# Tuning a helical minibinder against a Bacteroidota lysozyme inhibitor domain protein

The target was a C-type lysozyme inhibitor domain-containing protein from Bacteroidota, possibly represented by just one domain.

Target sequence: MKKLLAVFILALAPIALQAQDKPFCNLYGSFFKSPTKQGADYWVYVEKESDAFADMLIFEEENKLYADEPGVWFFVDNKGLADYSIFFTKDKSEADFTIYFTDSPTFAGCK

Starting binder, 73 residues: NIIKEIVEKLLAILSPRIQEYRITRRAIKKAKAATGSSEIKERLDEIEKELVADMQIVMDIKEELVKLHDELN

The site had an acidic side, where target loops presented D68, E69 and D83 alongside Y28, and a greasier side formed by L65, Y66, G80 and L81, edged by K64 and N78. The binder's first helix met the acidic side with Q19, R22, R25, R26 and K29. Its second helix covered the target's leucines and paired D60 and E63 with target K64.

All structures and changes in binding described here were computed, and none was measured. Each round made one or more swaps in the working design, meaning the best binder up to that point.

## Round 1: R26N

Predicted affinity following R26N turned out far lower. In the first helix, the arginine had hydrogen-bonded to target Y28 and the backbone of target D68, while lying against target D68 and E69. Asparagine was probably too short to span these partners, and it lacked the complementary charge. The variant could not be placed reliably on the target.

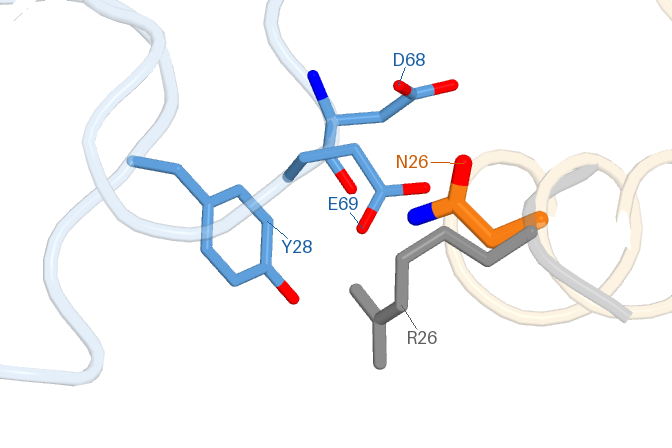
R26N is laid onto the earlier pose near target Y28, D68 and E69, with the old side chain gray, the new one orange and target residues blue. Each close-up shows one of several predicted models, with close polar atoms joined by dashes; the text follows the consensus of the predictions, so the two can differ.

## Round 2: R22Y+M59Y

The R22Y+M59Y variant was expected to bind much more weakly than the working design. Binder R22 had formed a salt bridge with target D83 and touched target Y28 and D68, while M59, in the second helix, rested against target K64. No trustworthy pose emerged. Losing the salt bridge was a plausible cause, though either swap could have contributed.

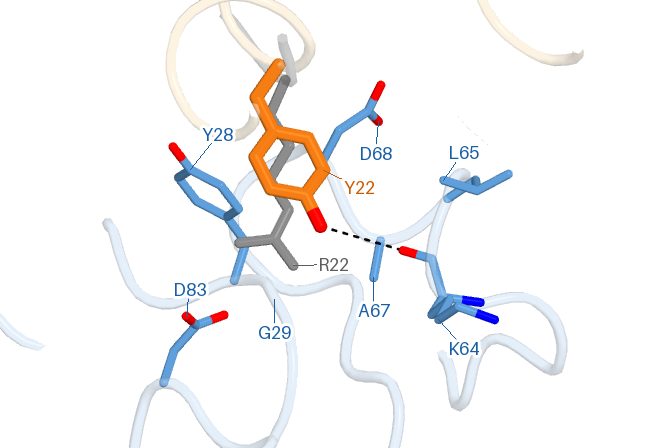
R22Y is shown with target Y28, G29, K64, L65, A67, D68 and D83.

## Round 3: R17I+T24I

In modelled binding, R17I+T24I fell far short of the working design. Neither first-helix position made lasting contact with the target before or after, so the contacts did not explain the loss.

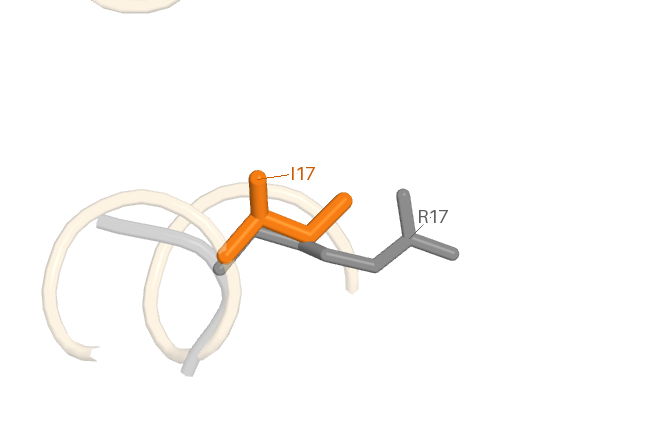
R17I is shown with no target residue near enough to draw.

## Round 4: V66R

In the calculation, V66R appeared to compromise binding severely. This second-helix valine had nestled against target G80 and L81, where glycine's lack of a side chain allows a close approach. A long, charged arginine presumably suited that surface poorly, although its binding geometry remained uncertain.

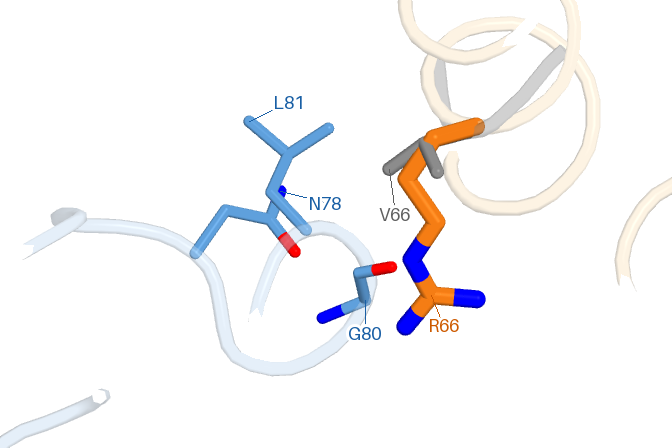
V66R is laid onto the earlier pose beside target N78, G80 and L81.

## Round 5: Q19E

According to the prediction, Q19E made the binder better at holding the target. The glutamate kept the first helix's hydrogen bond to target Y28 and also settled against that tyrosine. A carboxylate is a strong acceptor for a phenolic hydroxyl, which may explain the gain. This variant became the working design.

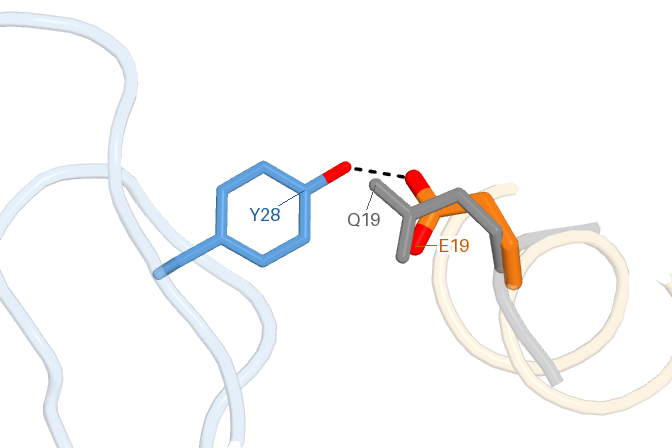
Q19E is shown beside target Y28.

## Round 6: V52L+E63D

Computed affinity after V52L+E63D came out lower, and the pair was dropped. In the second helix, leucine touched target L65 and Y66 just as valine had. The aspartate kept the salt bridge to target K64 but no longer reached target L81. Binder K62 also lost target L81, and binder M59 lost target L65. The shorter acid may have loosened this stretch, though it was not tested alone.

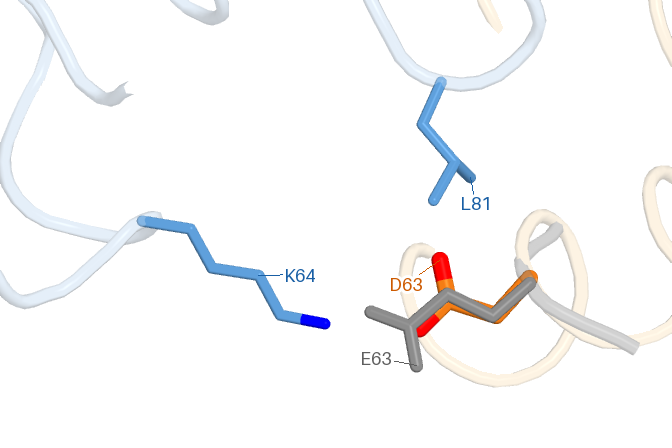
E63D is shown with target K64 and L81.

## Round 7: E19Q+M59S+I61L

Much weaker binding was expected of E19Q+M59S+I61L than of the working design. Glutamine kept only the hydrogen bond to target Y28. Serine gained a hydrogen bond to target K64 but gave up target L65, and binder position 61 stayed out of the interface. Binder R22 and K62 also slipped off target Y28 and L81, respectively, suggesting a cost from thinner packing along both helices.

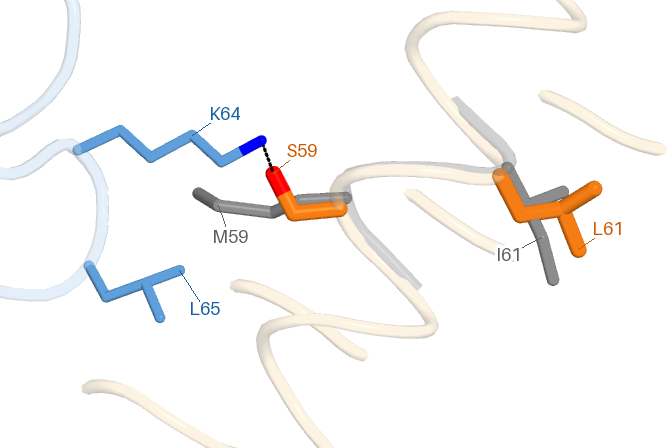
M59S and I61L are shown with target K64 and L65.

## Round 8: E19F+V52Y+D70G

The E19F+V52Y+D70G variant badly underperformed the working design in predicted binding. The swaps removed the side chains that hydrogen-bonded to target Y28 and N78, and put a large ring where valine had met target L65 and Y66. Glycine also tends to weaken helices. With three changes and no dependable pose, the blame could not be apportioned.

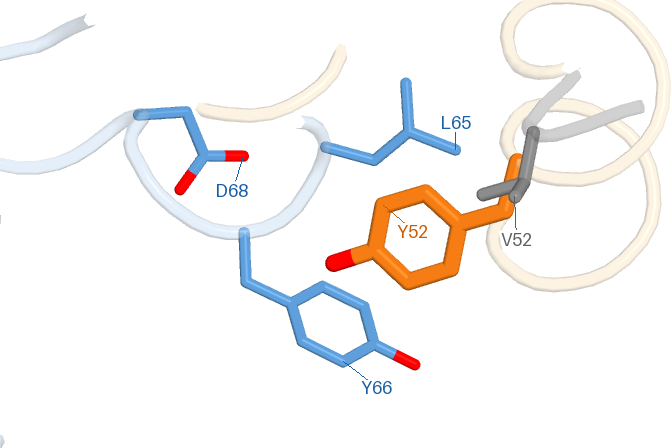
V52Y is shown with target L65, Y66 and D68.

## Round 9: L10I+M59W

In the model, L10I+M59W appeared to boost binding, and both swaps joined E19 in the working design. Binder position 10 had no persistent target contact in either form. Methionine had lain against target K64 and L65, whereas tryptophan spanned target K64 and S30. The broad indole seemed the likelier contributor, although the swaps were not separated.

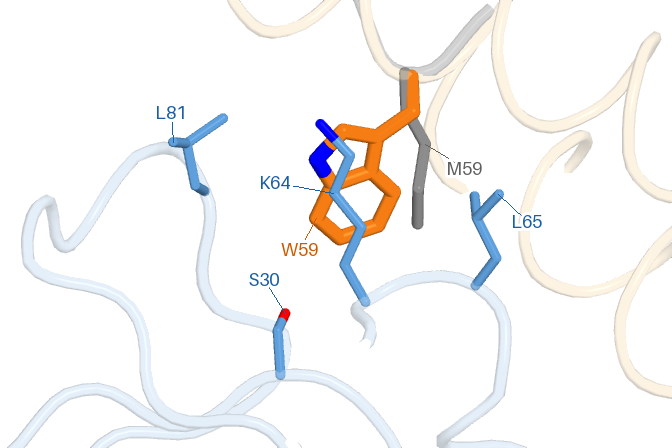
M59W is shown among target S30, K64, L65 and L81.

## Round 10: R17E+V52I

By the prediction, R17E+V52I left the binder about as good at holding the target, and it was not adopted. Binder position 17 remained off the interface, and isoleucine met target L65 and Y66 as valine had. The salt bridge from binder D60 to target K64 disappeared without evident net cost.

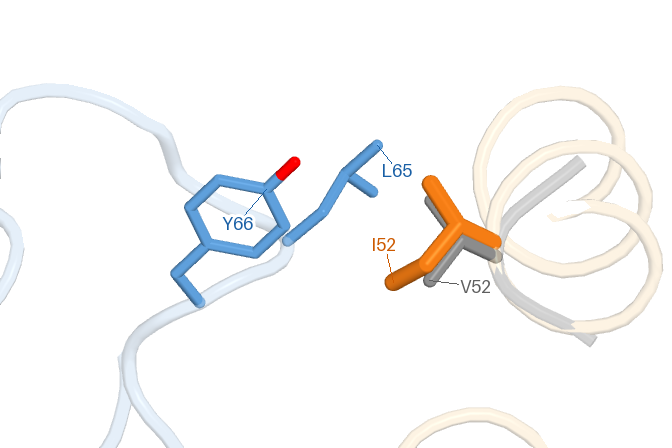
V52I is shown against target L65 and Y66.

## Round 11: R22N+K62Y

Predicted affinity following R22N+K62Y was far lower. Asparagine still touched target Y28 and D68 but lost the salt bridge to target D83, while tyrosine took over the lysine's contact with target L81. Binder D60 and E63 both lost their bridges to target K64, and binder E19 no longer leaned on target Y28. New contacts from binder Y21 to target L65, including a backbone hydrogen bond, apparently could not make up for the missing charge pairs.

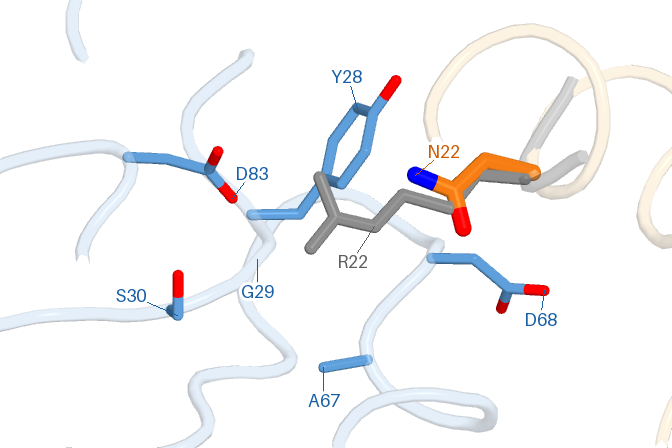
R22N is shown with target Y28, G29, S30, A67, D68 and D83.

## Round 12: W59V

The W59V variant was expected to bind more weakly than the working design. Valine touched target K64 and L65 but did not reach target S30. Binder E63 gained packing against target K64, while binder V52 lost target L65. This lone swap supported the idea that the indole's size and reach mattered.

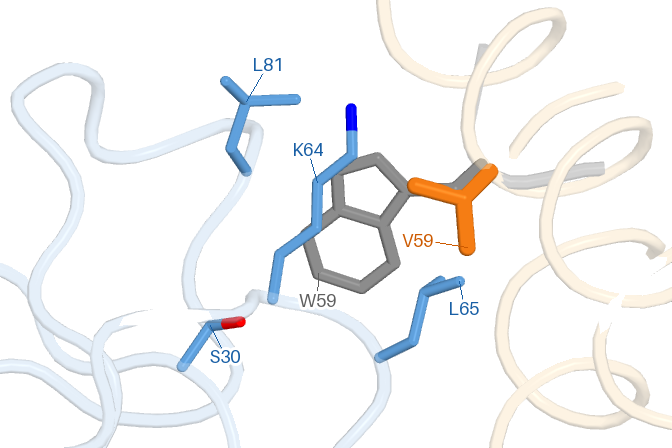
W59V is shown among target S30, K64, L65 and L81.

## Round 13: E63N

Modelled binding of E63N lagged far behind the working design. Asparagine stayed against target L81 but could not form the salt bridge to target K64. Although binder W59 picked up target V76, the result pointed to a need for negative charge at binder position 63.

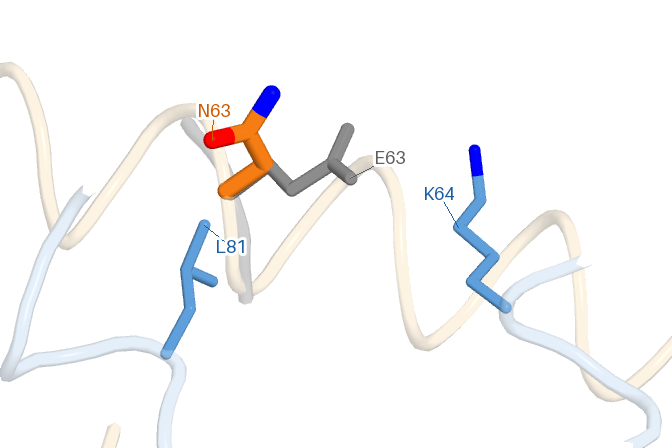
E63N is shown with target K64 and L81.

## Round 14: Q56F+V66L

As computed, Q56F+V66L appeared to weaken binding greatly. In the second helix, phenylalanine added target K64 to the glutamine's contact with target L65, and leucine remained on target G80 and L81. Binder W59 also reached target F74 and V76. However, binder E63 lost its bridge to target K64, R26 its hydrogen bond to target Y28, and R25 its packing against target D68. The added bulk may have shifted the binder away from its polar partners.

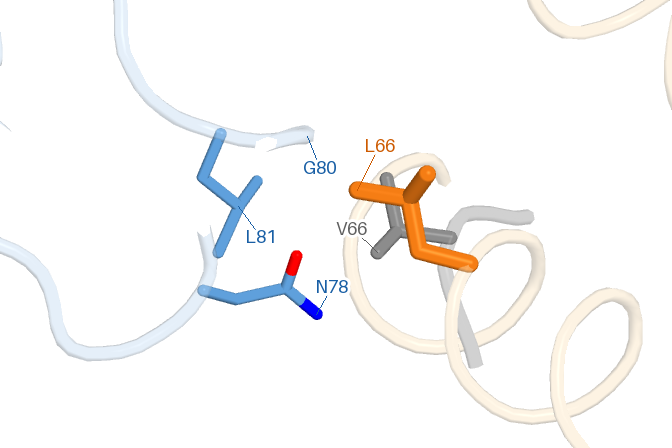
V66L is shown beside target N78, G80 and L81.

## Round 15: P16A+E20T+V52L

According to the prediction, P16A+E20T+V52L improved the binder's hold, and all three swaps entered the working design. Binder positions 16 and 20 made no sustained target contact, leucine kept the valine's contacts with target L65 and Y66, and binder D60 lost its bridge to target K64. The contacts thus offered no clear explanation. Replacing proline might have steadied the first helix, but no swap could be credited individually.

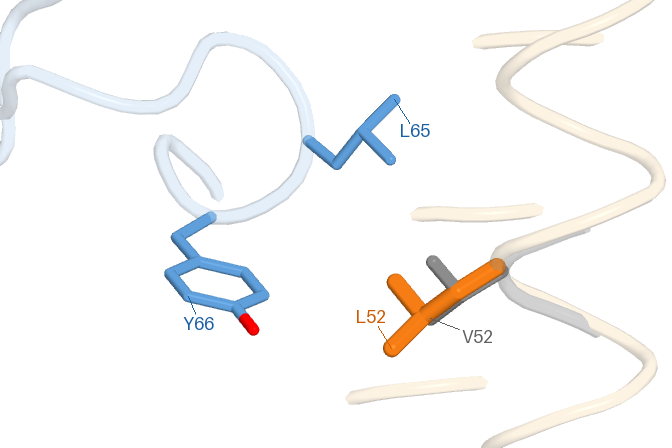
V52L is shown against target L65 and Y66, with the old binder laid onto the new pose.

## Round 16: R22T+W59L+E63Y

Computed affinity after R22T+W59L+E63Y turned out far lower. The swaps removed the charged partners of target D83 and K64, along with the indole that by then covered target S30, K64, L65 and L81. The model found no convincing placement, probably because several anchors went at once.

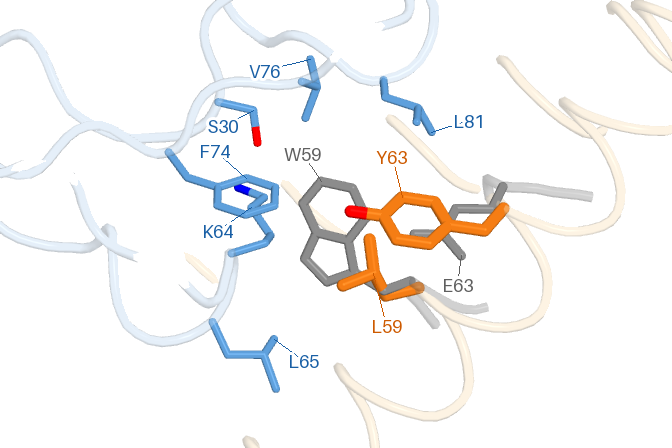
W59L and E63Y are shown with target S30, K64, L65, F74, V76 and L81.

## Round 17: R26P

The R26P variant was expected to bind far more weakly than the working design. Proline retained only a contact with target D68, without the arginine's hydrogen bonds. Binder E19 let go of target Y28, and binder K29 lost its bridge to target D68. Binder Y21 engaged target L65 and binder D60 regained target K64, but these did not compensate. Proline may have distorted the helix, though the similar result with asparagine suggested that losing arginine was damaging in itself.

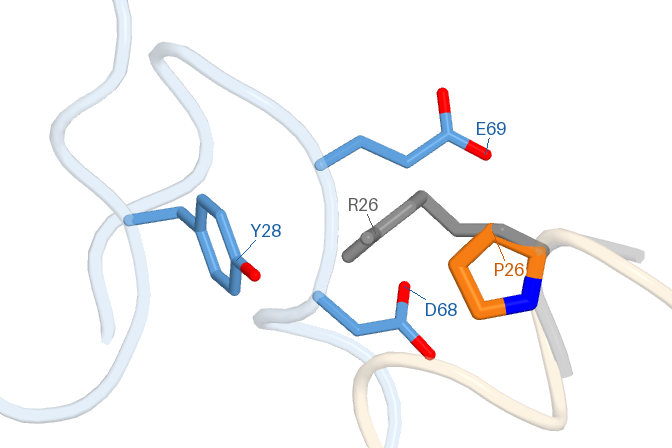
R26P is shown with target Y28, D68 and E69.

## The final design and what the target wanted

The best design came from round 15 and carried L10I+P16A+Q19E+E20T+V52L+M59W. Its predicted binding was far better than the starting binder's, and its interface was modelled with confidence.

Final sequence: NIIKEIVEKILAILSARIETYRITRRAIKKAKAATGSSEIKERLDEIEKELLADMQIVWDIKEELVKLHDELN

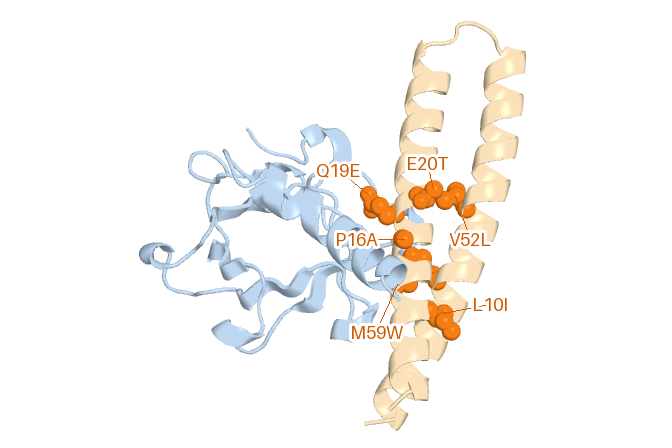
The final complex shows the target in pale blue and the binder in pale orange, with side chains that differ from the start as orange spheres.

On the binder's first helix, the predictions favored long, basic side chains at R22, R25, R26 and K29, facing target D68, E69 and D83. The evidence was most direct for R26, since R22 changed only alongside other swaps and R25 and K29 were never varied. Beside target Y28, glutamate was preferred to glutamine at binder position 19.

On the second helix, they favored a broad tryptophan at 59, a glutamate at 63 that reached both target K64 and L81, and a compact valine at 66 against target G80 and L81. Binder position 52 accommodated branched aliphatic residues over target L65 and Y66. Binder M55, K62 and D70 completed the interface, while the D60 salt bridge seemed dispensable.

The predictions argued against replacing the interface arginines, neutralizing binder E63, shrinking W59 or adding bulk around V66. Extra hydrophobic contact did not pay when the main polar pairings were lost. Positions away from the target also deserved care, since R17I+T24I sharply lowered predicted binding from outside the interface.